The starting design is an antibody Fv aimed at a bacterial CHRD domain-containing protein, and it sits mostly against the target's loops. Every structure and binding outcome described here is a computed prediction, with nothing measured in the lab.

Target: MTVSLGQQNGSGESGSATLTKVGDRTKVVINLQSSSATAISQPAHIHKGSCAKLDPTPQYALTNVRVGKSTTTVNVKLDDLRKGSYAINVHKSMADLKTYVACGDIGSAKPSPSGGSGGYKY

Starting design: VH: EVKLVESGGGLGQPGGSLRLSCATSGFTLKDSMMNWARQPPGKALEWLGFITEPLYGETTEYSASVKGRFTISRDNSQGILYLQMNTLRAEDSATYYCARREDGIGSYWGQGTSVTVSS VL: DVLMTQTPLSLPVSLGDQASISCRFSQSLLYSDGSAFLEWYLQKSGQSPKLLIYKVSNRFSGVPDRFSGSGSGTDFTLKISRVEAEDLGVYYCFQALHEPFTFGGGTKLEIK

A model of the two together, with the target as the first chain:
């Protein structure tokens, strides 16, 4: 399945993630478009909730996005991600994890009940 | 007032170990990314590594010069940051600093603790 | 790999001179929003480093306005419009954008 990653916080970064079933695991491939930086390392995670209201506590770590790409096989079933309420979130840098730059809802993700102001819209 | 105080420096032997501490006050340690850096006498500053907040899994990264030999850890309840230095070498002789990053800004540094590794 | 070079290594000045210190990278470090985690520090003899400039161009609290920072993606500059005796010491640029984080080699600002 494909998840659209929309920019957050005026980042100018957007793209997509492809989620593929690999047995009982999920392969997540992020492709991120950026208007300027190619040398940056941007942390990425799967969070509970939706991009509108994320739980700031990451559930699954993804490899950092580098040169616009991240590839990770996470130990969770794709169907569990689809049935749950999860989003793919990309953080600005290891030095600024509290600022979000791209996010996309997995399936019909719902706002997290424990979600807070870990990210913001302008 | 934010304050960082390093301790535990002194003389080490090649191949030996030392543990440095960084006592923190004036902020909640668990909410901050923390860093270690060093400066050999008469030389440039060198970044050594970081440890992220517990929220992000306390993930560590290290410079190539110390990876596999040094370990950063934290005791968030006591407000103490640690640097465990194993397999000491003469080139590890330096002043060691802890530093806090808040909102992507490296605004606060300790005064440093000196380590000398004699052959 | 991103390479980082700070120049000059030594910068002799007279008090009241302008001074300029450069930090260069092999690749652009600007985000799409025009920001970067590039900092400038001053370390006076016997002291810990003190933050002067963060995010390329922002002066930290208490830093005089004679200090300014700028950058064009691969080139970043710290300028001192009128050097005072309290400005002498070693200046470092620092990037916290790409792992491993790195300091420049330092620039000693000294009286001739």
């Amino acid at each position: 399945m494909t998840v659209s990653l929309g920019q957050q916080n005026g980042s100018g970064e957007s793209g997509s993630a492809t989620l593929t079933k690999v047995g009982d695991r999920t392969k997540v491939v992020i492709n991120l478009q950026s208007s300027s930086a190619t040398a940056i390392s941007q942390p990425a995670h799967i969070h509970k909730g939706s991009c509108a209201k994320l739980d700031p506590t990451p559930q699954y770590a993804l490899t950092n996005v580098r040169v616009g790409k991240s590839t990770t096989t996470v130990n969770v079933k794709l169907d569990d991600l689809r049935k749950g309420s999860y989003a793919i979130n990309v953080h600005k840098s290891m030095a600024d994890l509290k600022t979000y730059v791209a996010c996309g809802d997995i399936g019909s993700a719902k706002p997290s009940p424990s979600g807070g102001s870990g990210g913001y819209k302008y | 007032e934010v304050k960082l105080v390093e301790s535990g420096g002194g003389l080490g032997q090649p191949g030996g170990s030392l543990r440095l501490s960084c006592a923190t006050s004036g902020f909640t340690l668990k909410d901050s990314m923390m860093n270690w850096a060093r400066q050999p006498p008469g030389k440039a500053l060198e970044w050594l590594g970081f440890i992220t907040e517990p929220l992000y899994g306390e993930t560590t990264e290290y410079s190539a010069s110390v990876k596999g030999r040094f370990t950063i850890s934290r005791d968030n309840s006591q407000g103490i940051l640690y640097l465990q230095m194993n397999t000491l070498r003469a080139e590890d002789s330096a002043t060691y600093y802890c530093a806090r990053r808040e909102d992507g800004i490296g605004s606060y540094w300790g005064q440093g603790t000196s380590v000398t590794v004699s052959s | 790999d991103v390479l980082m070079t700070q120049t000059p290594l030594s910068l002799p000045v007279s008090l009241g001179d302008q001074a300029s210190i450069s930090c260069r990278f092999s690749q652009s470090l600007l985000y799409s929003d025009g920001s970067a985690f590039l900092e400038w520090y001053l370390q006076k003899s016997g002291q810990s480093p003190k933050l002067l400039i963060y995010k390329v161009s922002n002066r930290f609290s208490g830093v005089p306005d004679r200090f300014s920072g700028s950058g064009s993606g691969t080139d970043f500059t710290l300028k001192i419009s009128r050097v005072e005796a309290e400005d002498l010491g070693v200046y470092y640029c620092f990037q916290a954008l790409h792992e491993p984080f790195t300091f420049g080699g330092g620039t000693k600002l000294e009286i001739k």

Numbering runs sequentially along each chain. Binder residues are marked HC (heavy chain) or LC (light chain), and unmarked residues belong to the target.

CDR-L1 lies along the loops around Ser11 and Ser36 and reaches across to Lys92, which forms a salt bridge with LC Asp33. CDR-L3 meets Ala39, Ile40, Met94 and Ala95, while CDR-H2 rests against Thr57, Pro58 and Leu97. CDR-H3 adds a backbone hydrogen bond to Ala95. Each variant is compared with the parent, the best design up to that point.

## LC position 30

Swapping LC Leu30 to Met, in CDR-L1, gives predicted binding equivalent to the parent's. The leucine hydrogen-bonds through its backbone to Ser36 and Ala37, whereas the methionine only grazes Ser36. Those bonds weaken without an evident cost, which the contacts don't explain. The parent stays.

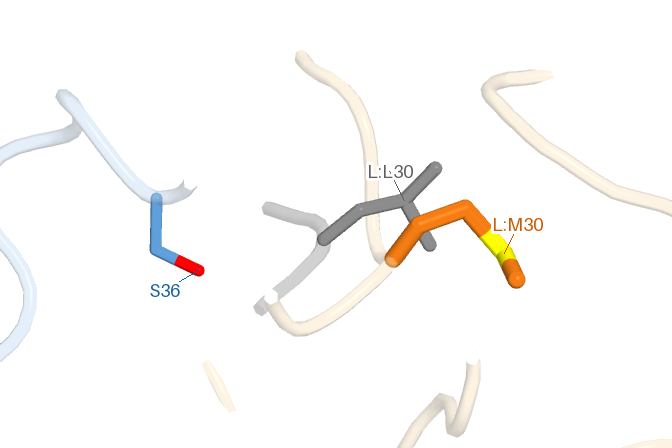
LC Leu30 to Met beside target Ser36, with the old side chain in gray, the new one in orange and the target in blue. These views use one predicted model apiece and draw its polar contacts as dashes; a bond that most other predictions lack is treated as absent in the text.

## HC 53 and LC 31

The variant with HC Glu53 to Tyr and LC Tyr31 to Gly is predicted to bind far less strongly. In the parent, HC Glu53 of CDR-H2 just brushes Leu97 and Lys98, while LC Tyr31 of CDR-L1 lies against Ile40 and Lys92 and hydrogen-bonds to the Lys92 backbone.

The variant cannot be placed reliably on the target, so there are no new contacts to read. Removing a well-seated ring is a plausible cause, though the added bulk in CDR-H2 could also matter. Both swaps are dropped.

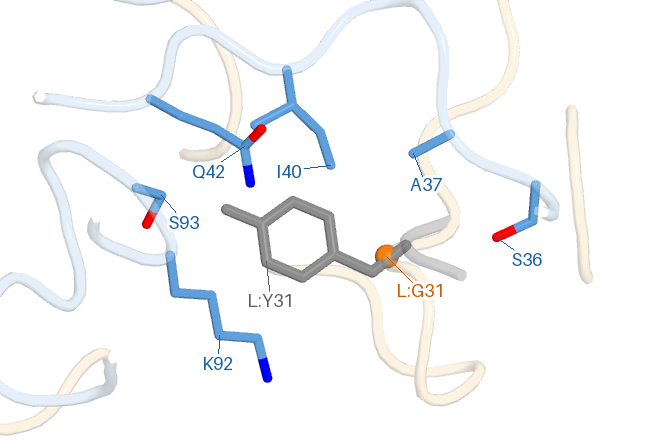
LC Tyr31 to Gly, with target residues including Ile40, Gln42 and Lys92.

## HC 55 and LC 31

Once HC Leu55 is swapped to Ile and LC Tyr31 to Phe, the modelled interaction is strengthened. In CDR-H2, the branched isoleucine touches Pro56 as well as the leucine's partner, Thr57. The phenylalanine gives up the hydrogen bond to Lys92 but keeps its ring against Ile40 and Lys92, and adds Ser93.

Elsewhere, LC Asp33 gains a backbone hydrogen bond with Ser11, and HC Asp103 comes close to the like-charged Asp96. A snugger fit may explain the gain, but neither swap can claim it alone. Both go into the new parent.

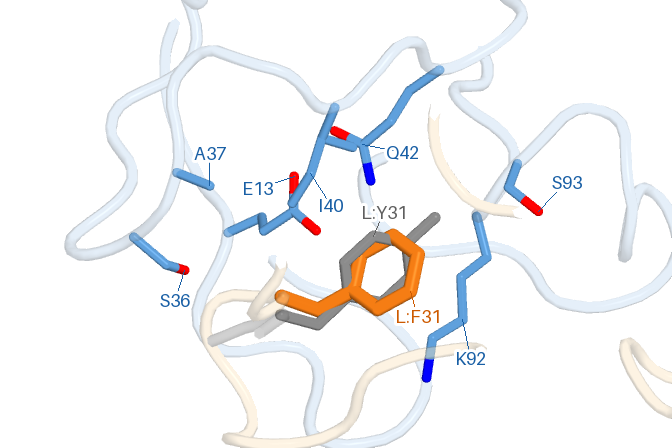
LC Tyr31 to Phe, with target residues including Ile40, Lys92 and Ser93.

## LC 98 and 101

Here is the prediction for LC His98 to Val with LC Phe101 to Trp, both in CDR-L3: binding is up. The valine stays against Ala39, though without the histidine's hydrogen bond to that backbone. The larger tryptophan ring covers Met94 in addition to Ala95.

Both target patches are nonpolar, so better hydrophobic burial is a reasonable reading. The pair wins even as HC Met33 leaves Met94 and HC Ile55 eases away from Pro56 and Thr57. Both swaps are carried forward.

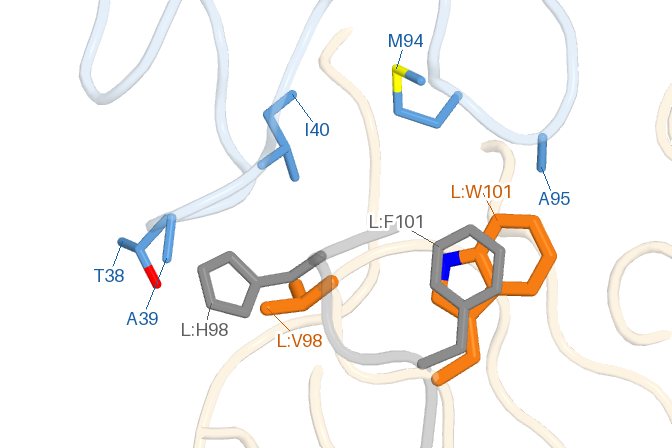
LC His98 to Val and LC Phe101 to Trp, with target residues including Ala39, Met94 and Ala95.

## HC 104 and LC 32

Where HC Gly104 becomes Leu and LC Ser32 becomes Asp, predicted affinity slips. The CDR-H3 glycine lightly touches Ala95 and Asp96, and the leucine presses against Asp96. In CDR-L1, the serine's contact with Gly12 gives way to an aspartate that lies along Ser34 and Ser35 and hydrogen-bonds to Ser35 and Ser36.

New hydrogen bonds do not guarantee a gain. Stripping water from either aspartate could be costly, and a greasy leucine is a poor partner for Asp96. Neither swap is kept.

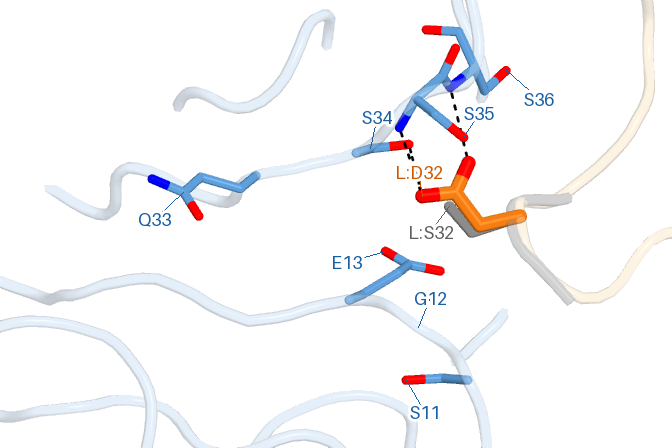
LC Ser32 to Asp, with target residues including Gly12, Ser34, Ser35 and Ser36.

## HC position 56

For predicted binding, HC Tyr56 to Leu is severely detrimental. This CDR-H2 tyrosine spans Pro58 and Leu97, but the leucine reaches only Leu97. Flat aromatic rings stack well on proline, and losing that bridge between target loops probably explains the drop. LC Phe37 gains contact with Ser93, which does not make up for it. The tyrosine stays.

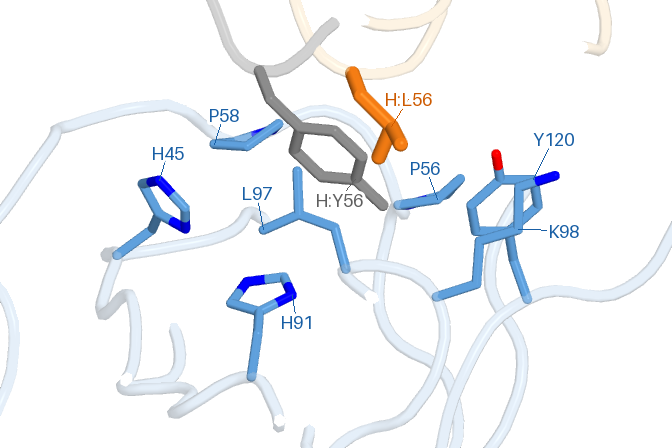
HC Tyr56 to Leu, with target residues including Pro58, His91 and Leu97.

## LC 30 and 99

With LC Leu30 to Phe and LC Glu99 to Ile, computed binding is judged equivalent. The phenylalanine keeps the backbone hydrogen bond to Ser36 and loses the one to Ala37. In CDR-L3, the isoleucine only skims Met94, where the glutamate sits firmly.

Meanwhile HC Thr52 leaves Leu97, and HC Asp103 hydrogen-bonds to the Leu97 backbone while crowding Asp96. Gains and losses may simply cancel, and the parent is unchanged.

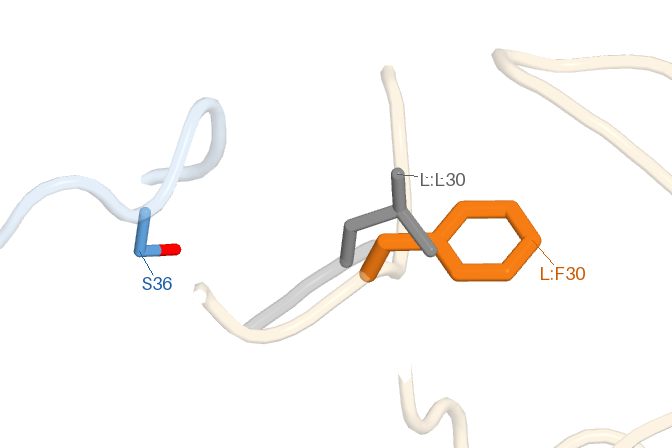
LC Leu30 to Phe beside target Ser36.

## HC 55 and LC 35

The variant with HC Ile55 to Val and LC Ser35 to Leu is predicted to bind less strongly. The valine settles against Thr57, where the isoleucine only brushes the stretch from Pro56 to Pro58. In CDR-L1, the serine hydrogen-bonds to Lys92, but the leucine finds no lasting partner.

Leucine has no hydroxyl to offer the lysine, making that swap the likelier culprit, although it is not tested alone. Both are set aside.

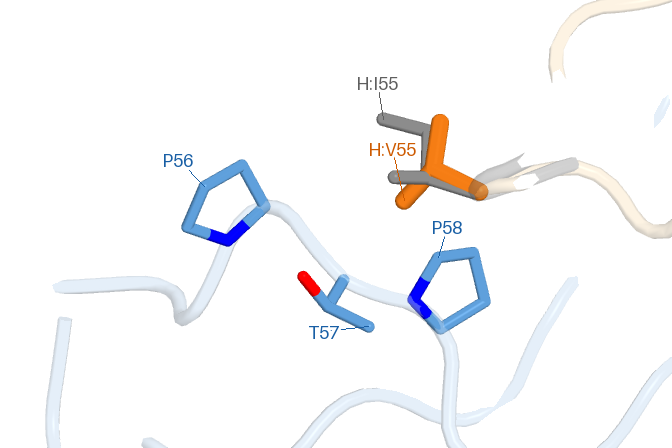
HC Ile55 to Val beside target Pro56, Thr57 and Pro58.

## LC position 97

Once LC Leu97 is swapped to Gly, the predicted interaction is strengthened. The leucine, in CDR-L3, rests on Ile40, and the glycine hardly reaches it. Other contacts appear, however: LC Phe31 meets Gln42, LC Ser32 hydrogen-bonds to Ser35, and HC Gly104 regains its backbone bond with Ala95.

Removing the side chain may give the neighboring loops room to settle, or glycine's flexibility may help. This variant becomes the parent.

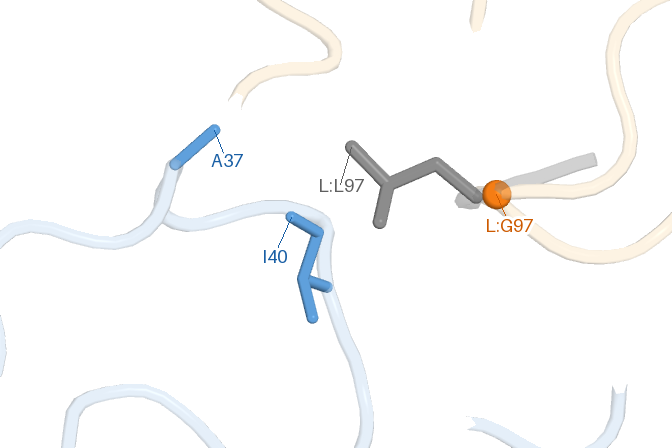
LC Leu97 to Gly near target Ala37 and Ile40.

## LC position 31

The call for LC Phe31 to Tyr is that modelled binding is flat. Both rings lie against Ile40, Gln42 and Lys92, and the tyrosine turns the Ser93 contact into a hydrogen bond. The ring appears to matter more than the hydroxyl, whose bond may only replace one with water. Phenylalanine is retained.

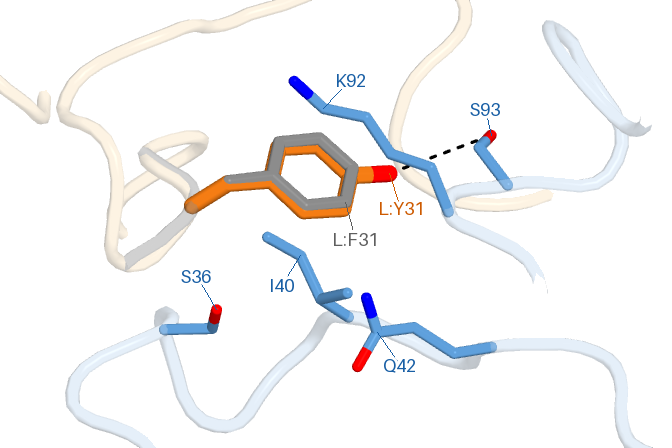
LC Phe31 to Tyr, with target residues including Ile40, Gln42, Lys92 and Ser93.

## HC 56 and LC 37

Where HC Tyr56 becomes Phe and LC Phe37 becomes Trp, computed affinity slips. HC Phe56 still spans Pro58 and Leu97 and adds Lys98. In CDR-L1, the tryptophan keeps Ala95 and Asp96 and hydrogen-bonds to Ser93, but loses the phenylalanine's contact with Lys92. HC Arg101 also comes off Ala95.

The bigger ring may fit this loop poorly, though the missing tyrosine hydroxyl could contribute. The parent stands.

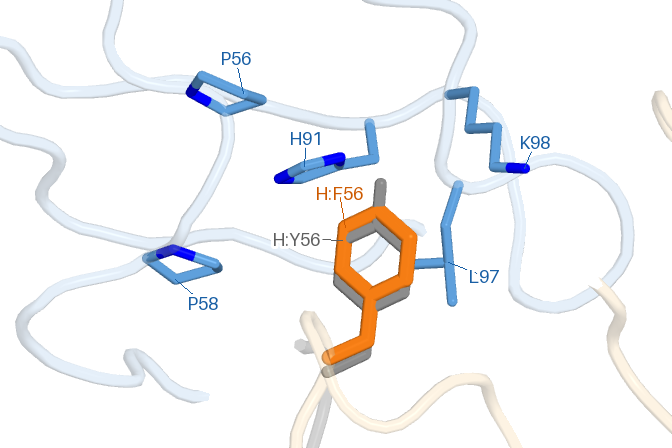
HC Tyr56 to Phe, with target residues including Pro58, Leu97 and Lys98.

## HC 52 and 53

For predicted binding, HC Thr52 to Ala with HC Glu53 to Asp is neutral. The alanine gives up the threonine's contact with Leu97 and just grazes Met94. The aspartate, like the glutamate, only brushes Lys98.

Perhaps in compensation for these shorter CDR-H2 side chains, HC Tyr56 reaches His45 and His91, and HC Met33 returns to Met94. Neither swap is adopted.

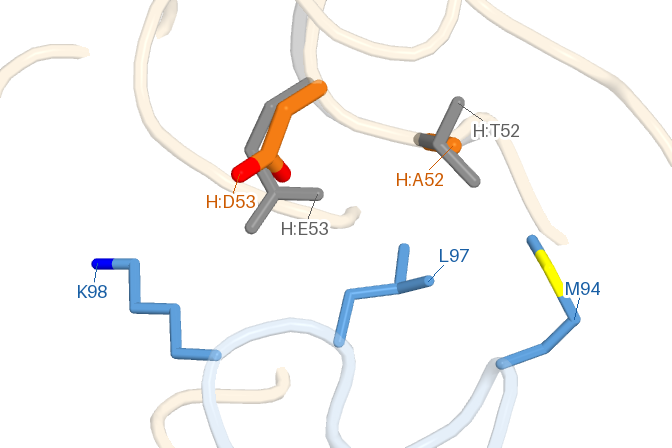
HC Thr52 to Ala and HC Glu53 to Asp near target Met94, Leu97 and Lys98.

## HC 31 and LC 29

With HC Asp31 to Met and LC Leu29 to Pro, predicted binding is judged worse. The CDR-H1 aspartate hydrogen-bonds through its backbone to Lys98, which the methionine merely skims. LC Leu29 lightly touches Ala37 and Ile40, and the proline only Ile40.

Along CDR-L1, LC Leu30 loses its bond to Ala37, LC Ser32 loses its bond to Ser34, and LC Phe31 leaves Ser93. That pattern suggests the rigid proline reshapes the loop, though the methionine may share the blame. Despite added contacts from HC Met33 and HC Ile55, the variant is dropped.

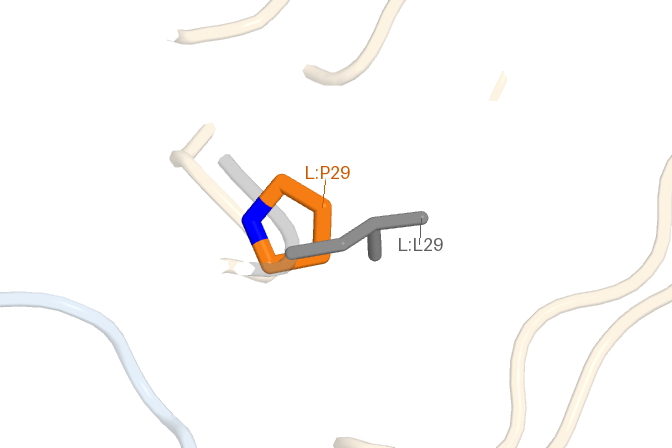
LC Leu29 to Pro, with no target residue near enough to be drawn.

## HC position 55

The HC Ile55 to Leu variant is expected to bind about as strongly as the parent. Leucine sits more firmly along Pro56, Thr57 and Pro58, and HC Tyr56 gains His91, yet the extra contact brings no clear benefit. Isoleucine stays.

Both swaps in the earlier HC Ile55 and LC Phe31 pair have now been reversed singly with little effect, so the source of that gain remains unresolved.

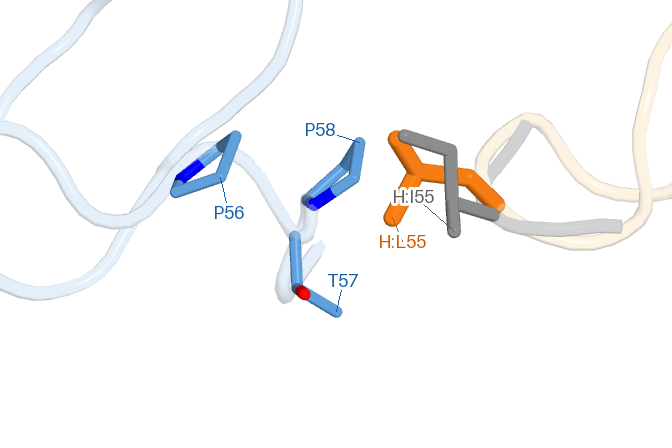
HC Ile55 to Leu beside target Pro56, Thr57 and Pro58.

## What this target wants

The best design is the one that introduced LC Gly97, and it also carries HC Ile55, LC Phe31, LC Val98 and LC Trp101. It is predicted to bind far better than the start, with a confidently modelled interface.

Final design: VH: EVKLVESGGGLGQPGGSLRLSCATSGFTLKDSMMNWARQPPGKALEWLGFITEPIYGETTEYSASVKGRFTISRDNSQGILYLQMNTLRAEDSATYYCARREDGIGSYWGQGTSVTVSS VL: DVLMTQTPLSLPVSLGDQASISCRFSQSLLFSDGSAFLEWYLQKSGQSPKLLIYKVSNRFSGVPDRFSGSGSGTDFTLKISRVEAEDLGVYYCFQAGVEPWTFGGGTKLEIK

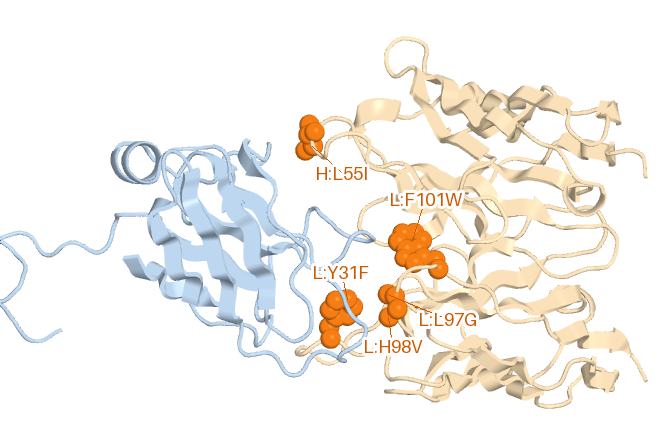
The final complex, with the target in pale blue, the binder in pale orange and side chains that differ from the start as orange spheres.

The predictions favor aromatic rings around the target loop from Lys92 to Lys98. These are HC Tyr56 between Pro58 and Leu97, Phe or Tyr at LC 31 against Ile40 and Lys92, LC Phe37 along Lys92 to Asp96, and LC Trp101 over Met94 and Ala95, paired with LC Val98 on Ala39.

They also favor keeping small polar residues in CDR-L1: LC Ser32 for the serine-rich loop, and LC Asp33 and LC Ser35 for Lys92. Glycine is preferred to leucine at LC 97, and the best design keeps HC Gly104 for a backbone bond to Ala95. LC 30 and HC 55 tolerate other hydrophobic side chains.

The clearest thing to avoid is trading the HC 56 ring for leucine. Glycine at LC 31, proline at LC 29, aspartate at LC 32, tryptophan at LC 37 and leucine at LC 35 or HC 104 are also suspect, though each is predicted to lose only as part of a pair.